Side-chain swaps in a nanobody directed at a secondary thiamine-phosphate synthase enzyme

The site on this Methanosarcinales protein posed a problem of mixed charge. Arginines, a lysine and aspartates lay close together along a loop and the adjoining strand, so a charged binder side chain that complemented one residue risked repelling its neighbor. Any polar group buried there also needed a partner to replace the water it gave up.

Target sequence: MMAVSTHYLSFSTGGNADIIDITDDVSDALSKSGLSGGTATIFAPGATGAVTTIEYESGLISDLKDMLERIAPQNIEYAHNLKWGDGNGHSHVRAALLGPSLSVPFSGGRMQLGTWQQIIFIDLDNRPRDRKLIVQIVGE

Starting nanobody sequence: QVQLQESGGGLVQAGGSLRLSCAASGNTDGIDTMGWYRQAPGKEREFVAGINSGVAVYADSVKGRFTISRDNAKNTVYLQMNSLKPEDTAVYYCAADLVDDDPLYWGQGTQVTVSS

Predicted structure:
Amino acid sequence: MMAVSTHYLSFSTGGNADIIDITDDVSDALSKSGLSGGTATIFAPGATGAVTTIEYESGLISDLKDMLERIAPQNIEYAHNLKWGDGNGHSHVRAALLGPSLSVPFSGGRMQLGTWQQIIFIDLDNRPRDRKLIVQIVGE
Amino acid sequence: QVQLQESGGGLVQAGGSLRLSCAASGNTDGIDTMGWYRQAPGKEREFVAGINSGVAVYADSVKGRFTISRDNAKNTVYLQMNSLKPEDTAVYYCAADLVDDDPLYWGQGTQVTVSS
Repeated sequence: MMAVSTHYLSFSTGGNADIIDITDDVSDALSKSGLSGGTATIFAPGATGAVTTIEYESGLISDLKDMLERIAPQNIEYAHNLKWGDGNGHSHVRAALLGPSLSVPFSGGRMQLGTWQQIIFIDLDNRPRDRKLIVQIVGE
Repeated sequence: QVQLQESGGGLVQAGGSLRLSCAASGNTDGIDTMGWYRQAPGKEREFVAGINSGVAVYADSVKGRFTISRDNAKNTVYLQMNSLKPEDTAVYYCAADLVDDDPLYWGQGTQVTVSS
């Protein structure tokens, strides 16, 4: 009785903590699955993207970017940069701290998100990227 | 599996212009972003400009002076460098990302020298 329904979200991102509300895209994938209850996993393949939730409003977007700069600033030495020369050591560390995936329960065909809680993808790379996220839904 | 070939480097006086080209060959179907990095002597290689299917992004030090463009039919990226400064002197490397692949693919580099 359990089914697996796999969907993909594709979009372009601008790097440098580009923060994208993907809540509606995930909700659309859930609707297309035809499942009424279970768990939706959102996973960002690659080492410089992250998935989490936030209240998606301009103040908190600014605060999140400021926090990332305080914790893993761009303008310090990273061993990654010395080895690979791509200048994005901060991007990898930030992505590892935030994590590449999120699991969201759903019931009654709807995700169990709070009223002020949006699912976001964060492009932490120092360059623009084309991203392809996986939304895998397991349920009945 | 992807090879990158740069061209267009050279010597130019300050205030001048150069246009760099980079052609990708091999298995190009998965190319995400193409772009340019540069490395001056004694410095780390730094991002200059990148372009994916919908967005172009520039380092602050080159905004307004450099323009990146891409010809998808030729799998070629260009860097138009205007108002060049001695500080732009570096080896310029073409780079490509593949979708869902973390390591960049690099060209051999082309020298740009800006004399005062």

All structures and binding effects were evaluated by computation, and none was measured. Residues are numbered sequentially along each chain, without an antibody numbering scheme. Each variant was compared with the parent, meaning the best design up to that point. Swaps always refer to the binder, whose variable loops are called CDR1, CDR2 and CDR3.

(1) N52H+G54L in CDR2, together with D100A+L104N in CDR3, was predicted to strongly disfavor binding. In the parent, N52 had hydrogen-bonded to the backbone of target T13 and R129, and L104 had rested against target R127. G54 and D100 had only grazed target S12 and P45, respectively. The variant could not be placed reliably on the target. A histidine ring may have fitted poorly in the space held by N52, but the loss could not be assigned to any one swap.

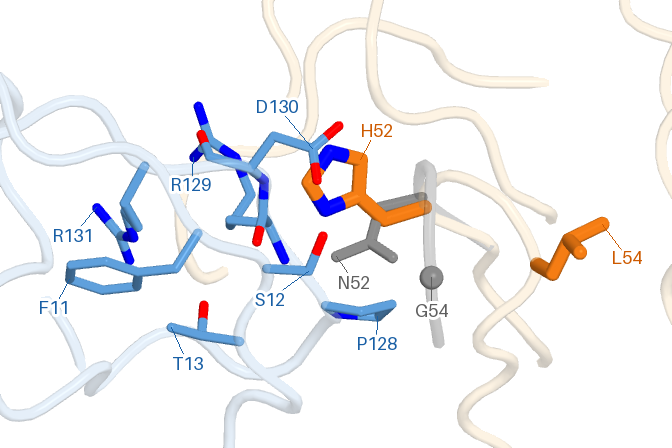
N52H and G54L laid onto the parent's pose near target S12, T13 and P128 to R131, with old side chains in gray, new ones in orange and target residues in blue. The close-ups each come from a single predicted structure, whose polar contacts are dashed; only those that persist from model to model count as bonds in the text.

(2) The modelled interface after D102N+L104Y, both in CDR3, was far less stable. D102 had hydrogen-bonded to the backbone of target A47, whereas the neutral N102 only brushed target H80, D86 and H92. Y104 lay against target D86 and R127 and hydrogen-bonded to the arginine, while the binder's framework residue Y37 lost its own bond to it. The new tyrosine may therefore have merely replaced an existing interaction as the loop lost its hold on target A47.

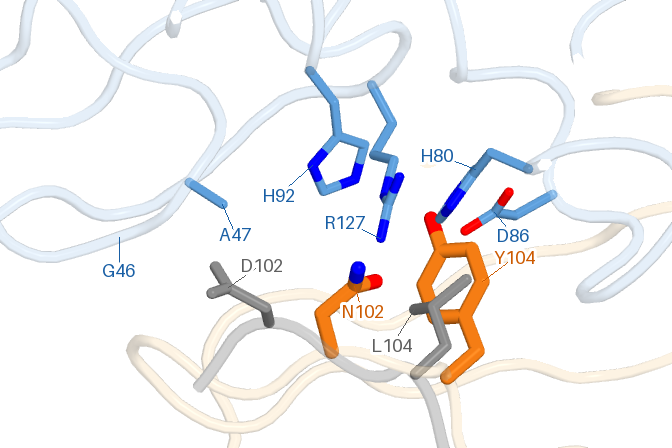
L104Y and D102N, shown with target A47, H80, D86, H92 and R127.

(3) With D32K+T33E in CDR1 and D100W+D102F in CDR3, predicted binding fell sharply. D32 had formed a salt bridge with target R129, T33 had bonded to the backbone of target P128, and D102 to that of target A47. No dependable arrangement of the complex emerged. Placing a lysine beside an arginine, and trading the CDR3 carboxylates at 100 and 102 for bulky rings, were both plausible liabilities on this polar surface.

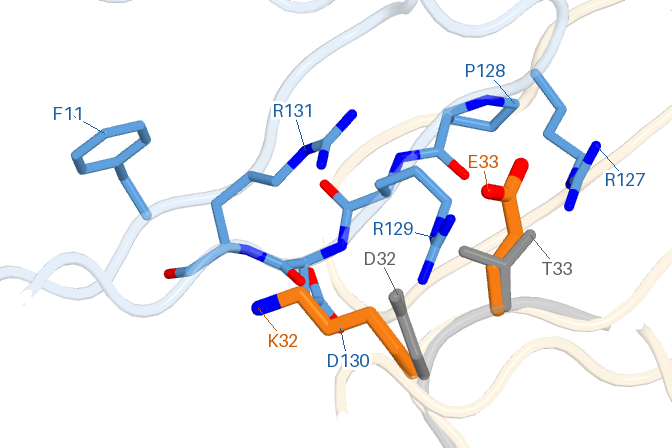
T33E and D32K laid onto the parent's pose beside target R127 to R131.

(4) In the calculations, D32Q+G54M+D97W+D102G, spread over all the CDRs, appeared to compromise binding severely. In the parent, CDR3 residue D97 had formed salt bridges with target R127 and R129, and D32 had also paired with the latter. The variant's position on the target was too uncertain for new contacts to be read. Removing D32, D97 and D102 together probably left the arginines short of compensating charge, although the swaps were not separated.

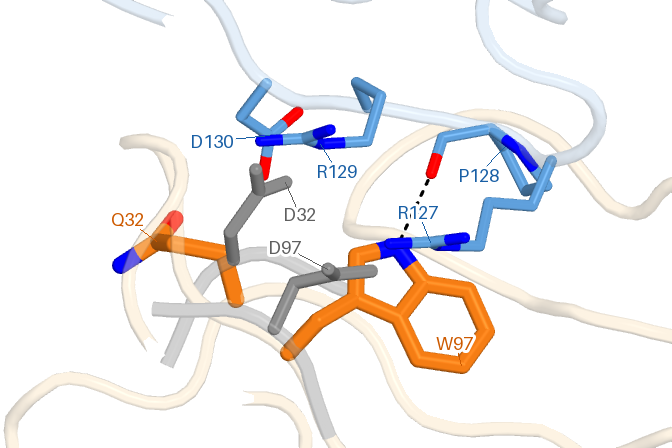
D32Q and D97W, shown with target R127, P128, R129 and D130.

(5) S53Y+G54E within CDR2 was predicted to disfavor binding. S53 had hydrogen-bonded to target S12 and D130, engaging the aspartate through its backbone as well. Y53 kept only a glancing contact with target D130, while E54 settled against target S12. Binder N52 gained a bond to target D130 but drew away from P128 and R129. The pattern suggested that a small hydroxyl side chain suited position 53 better than one carrying its hydroxyl beyond a ring.

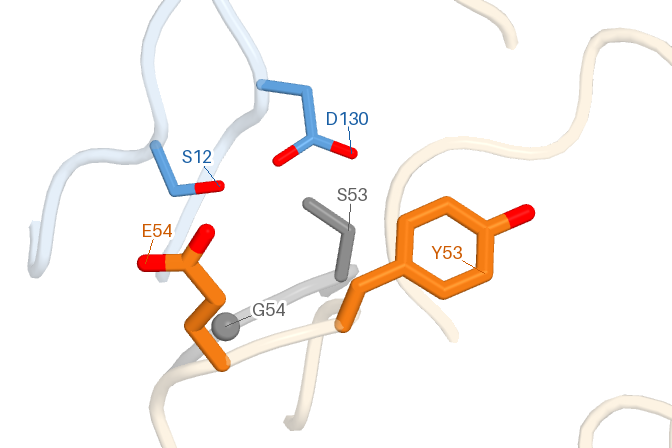
S53Y and G54E, shown with target S12 and D130.

(6) The interface after N52T+S53R, also in CDR2, was computed to be less stable. T52 gave up the asparagine's bonds to the backbone of target T13 and R129 and bonded instead to target S12 and D130. R53 leaned on target D130 without forming a salt bridge or keeping the serine's hydrogen bonds. The binder's framework R45 also lost its bond to the backbone of target G85. Opposite charge alone seemed a poor substitute for a short, well-placed donor.

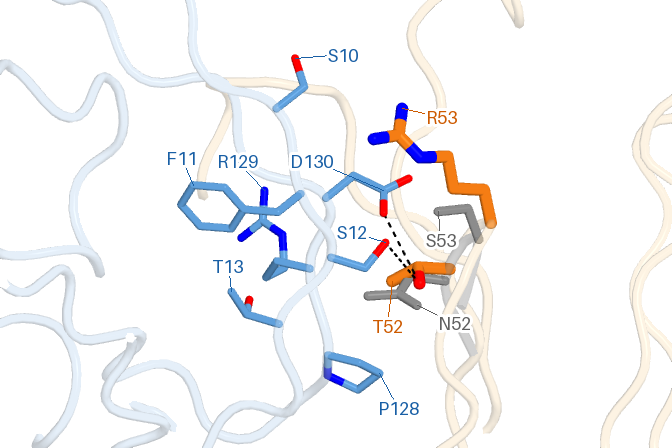
N52T and S53R, shown with target S10 to T13 and P128 to D130.

(7) With G54D in CDR2 and D100N in CDR3, predicted binding rose. D54 made fuller contact with target S12 than the glycine had. D100 had hardly reached target P45, but N100 lay against P45 and K132 and hydrogen-bonded to the lysine's backbone. An amide can donate a hydrogen bond where a carboxylate cannot, which may explain the closer fit. Binder D101 also gained a backbone bond to target R129, although V55 left target P128. Both swaps were carried forward, their separate contributions unresolved.

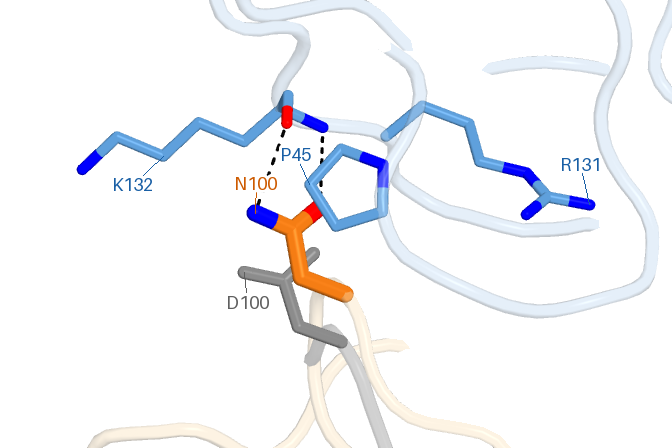
D100N, shown with target P45, R131 and K132.

(8) D32S in CDR1 plus P103R in CDR3 appeared to boost binding in the model. D32 had paired with target R129 but had also sat near the negative charge of target D130. S32 gave up the salt bridge and hydrogen-bonded to that aspartate, plausibly relieving repulsion. Binder D102 now paired with target R129 and bonded to T48, despite approaching the acidic target D125, while D97 and L98 each lost some contact with target R129. Neither proline nor arginine at 103 touched the target consistently, so any effect there may have come through loop shape. Both swaps entered the parent.

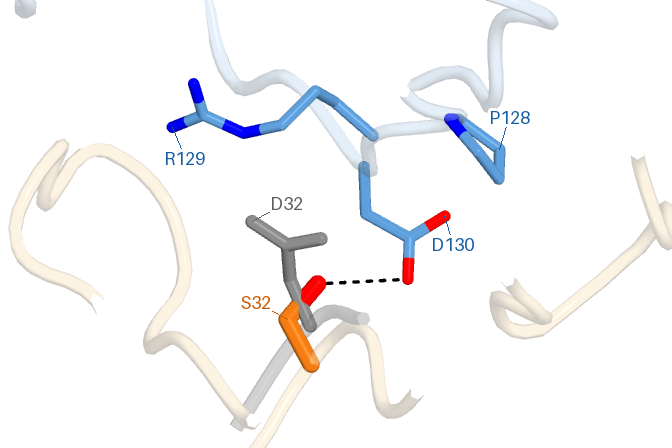
D32S, shown with target P128, R129 and D130.

(9) D54T+N100M, in CDR2 and CDR3, was expected to disfavor binding. T54 retained little of the aspartate's contact with target S12. M100 still lay against target P45 and K132 but lacked the asparagine's bond to the lysine's backbone. Nearby, binder D101 lost its backbone bond to target R129, and D102 its bond to target T48. This was consistent with the amide at 100 steadying CDR3 in a way that nonpolar contact could not. The parent was kept.

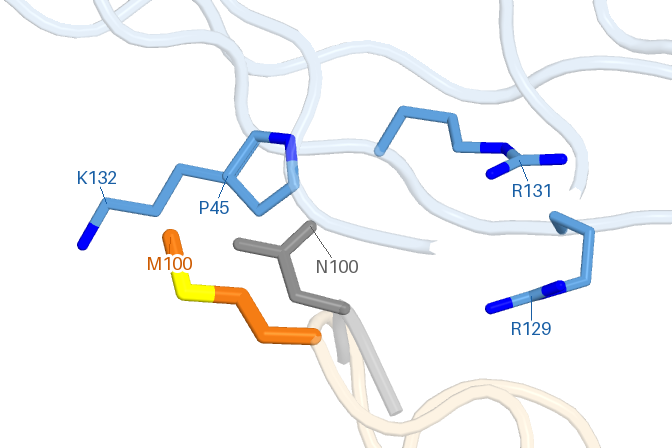
N100M, shown with target P45, R129, R131 and K132.

(10) The predicted interface after N52A+V57T, both in CDR2, was more stable. A52 surrendered the bonds to the backbone of target T13 and R129 and simply nestled against P128 and R129. T57, similar in shape to valine, stayed against target P128 and added a hydrogen bond to the backbone of target G14. Binder D54 gained a backbone bond to target S12 and V55 met S12 and T13, although S53 lost its bond to S12. The smaller residue at 52 may have let the loop settle along this edge of the target. Both swaps were retained.

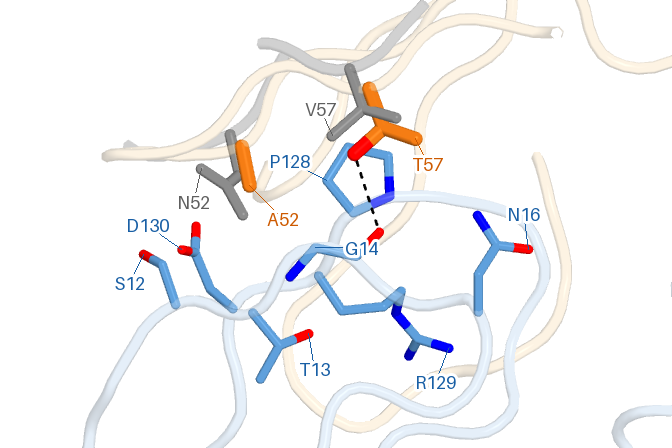
N52A and V57T, shown with target S12, T13, G14, N16 and P128 to D130.

(11) With S32R in CDR1 and D101E in CDR3, computed binding fell. S32 had hydrogen-bonded to both the side chain and the backbone of target D130, which R32 scarcely reached. E101 lost the backbone bond that D101 had made to target R129. Binder T33 shifted from target P128 toward R127 and R129, and D102 lost a backbone bond to target R127. The longer side chains seemed unable to preserve the close fit, and the parent was unchanged.

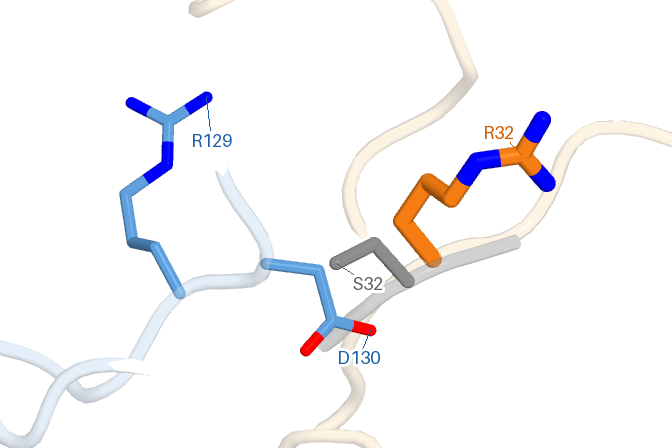
S32R, shown with target R129 and D130.

(12) D97V+R103Q in CDR3 appeared to compromise predicted binding severely. V97 touched target R129 but could not reproduce the aspartate's salt bridges with R127 and R129. Q103, like the arginine before it, had no lasting partner on the target. Binder Y37 regained its bond to target R127, while binder R45 and D102 lost bonds to target G85 and R127, respectively. The missing carboxylate at 97 was the likeliest cause, though it was not tested alone.

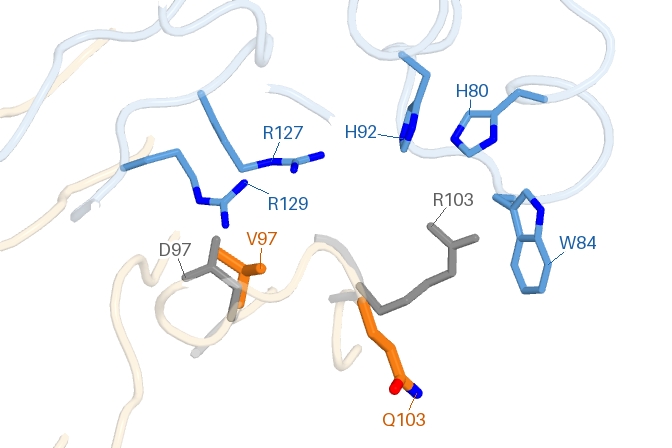
D97V and R103Q, shown with target H80, W84, H92, R127 and R129.

(13) D54N+L104Y, in CDR2 and CDR3, was modelled as disfavoring binding. N54 kept the backbone bond to target S12 but lost the aspartate's broader contact with it. Y104 lay against target R127, as the leucine had, and added a hydrogen bond, while binder D102 lost its backbone bond to that arginine. As in variant 2, a new bond from Y104 coincided with the loss of another, which suggested competition around target R127. Neither swap was adopted.

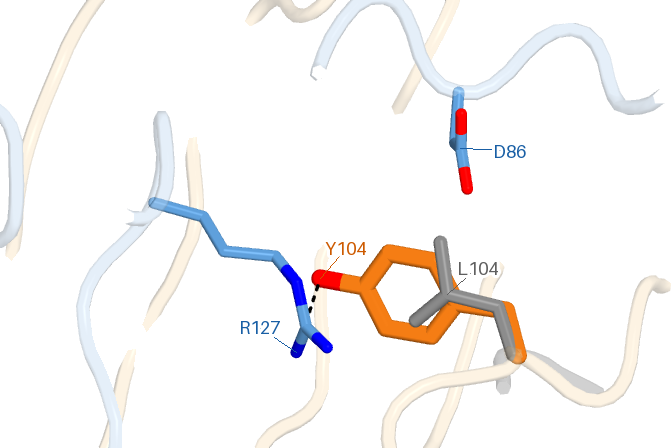
L104Y, shown with target D86 and R127.

(14) The interface after T33S in CDR1 and T57V in CDR2 was predicted to be less stable. S33 kept the bond to the backbone of target P128 but, lacking threonine's methyl group, no longer rested on the proline. V57 still touched target G14 and P128 but could not hydrogen-bond to the glycine's backbone. Binder S32, R45 and V55 also lost contacts with target D130, G85 and S12, respectively. Threonine's combination of methyl and hydroxyl may have been useful at either position or both, and the parent stood.

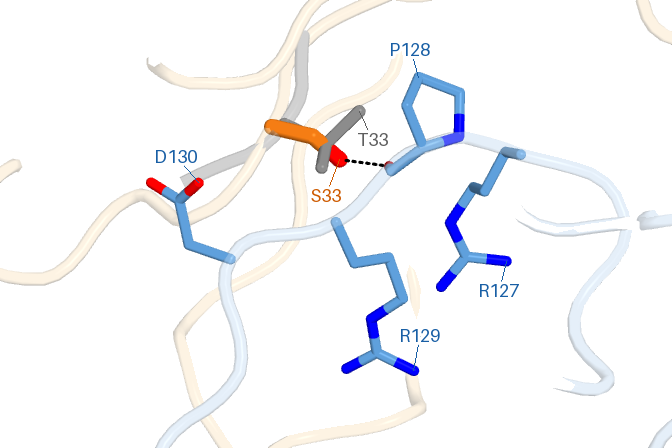
T33S, shown with target R127, P128, R129 and D130.

(15) With S53T+V55S in CDR2 and L98E+V99L in CDR3, predicted binding rose. T53 preserved the serine's bonds to target D130. S55 exchanged the valine's contacts with target S12, T13 and P128 for a hydrogen bond to the T13 backbone. L99 lay along target D130, R131 and K132, a stretch that the shorter valine had only skimmed. L98 had been in faint contact with target R129, and E98 found no consistent partner. Binder T33 moved from target P128 to R127 and R129, and D54 loosened against target S12. The added backbone bond and the leucine's reach were plausible sources of the gain, and all the swaps were carried forward together.

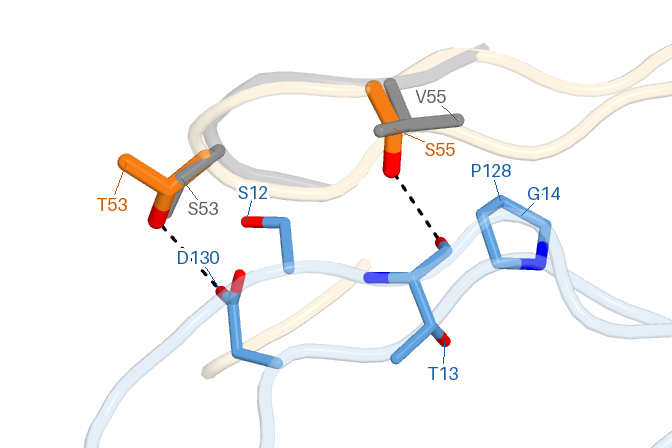
V55S and S53T, shown with target S12, T13, G14, P128 and D130.

Variant 15 was the best design overall. It had a confidently modelled interface and was predicted to bind far better than the starting nanobody, from which it differed by D32S+N52A+S53T+G54D+V55S+V57T+L98E+V99L+D100N+P103R.

Final nanobody sequence: QVQLQESGGGLVQAGGSLRLSCAASGNTDGISTMGWYRQAPGKEREFVAGIATDSATYADSVKGRFTISRDNAKNTVYLQMNSLKPEDTAVYYCAADELNDDRLYWGQGTQVTVSS

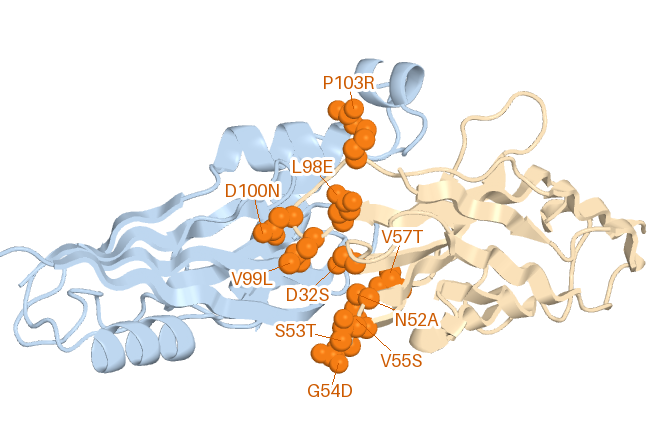
The final complex, with the target in pale blue, the binder in pale orange and side chains that differ from the start as orange spheres.

The predictions favored a binder that met the target's R127 to K132 segment charge by charge, although every position was judged alongside other swaps. Target R127 and R129 called for carboxylates, supplied by binder D97, which paired with both, and D102, which paired with R129 and also bonded to target A47 and T48. Target D130 was best served by small hydroxyl side chains at binder positions 32 and 53. Along target S12 to G14, the favored CDR2 combined a compact A52 with D54, S55 and T57, which hydrogen-bonded to that edge. An amide at binder 100 suited the backbone of target K132, leucines at 99 and 104 covered target D130 to K132 and R127, respectively, and threonine was preferred at 33. In the binder framework, F47 lay against target R127 and P128, and Y37 and W106 against target D86.

The predictions argued against removing the charge at binder 97 or 102, placing long or bulky side chains at 32 or 53, and putting tyrosine at 104. Arginine aimed at target D130 did not deliver a salt bridge from either 32 or 53, and short side chains with well-placed hydrogen bonds were favored there instead.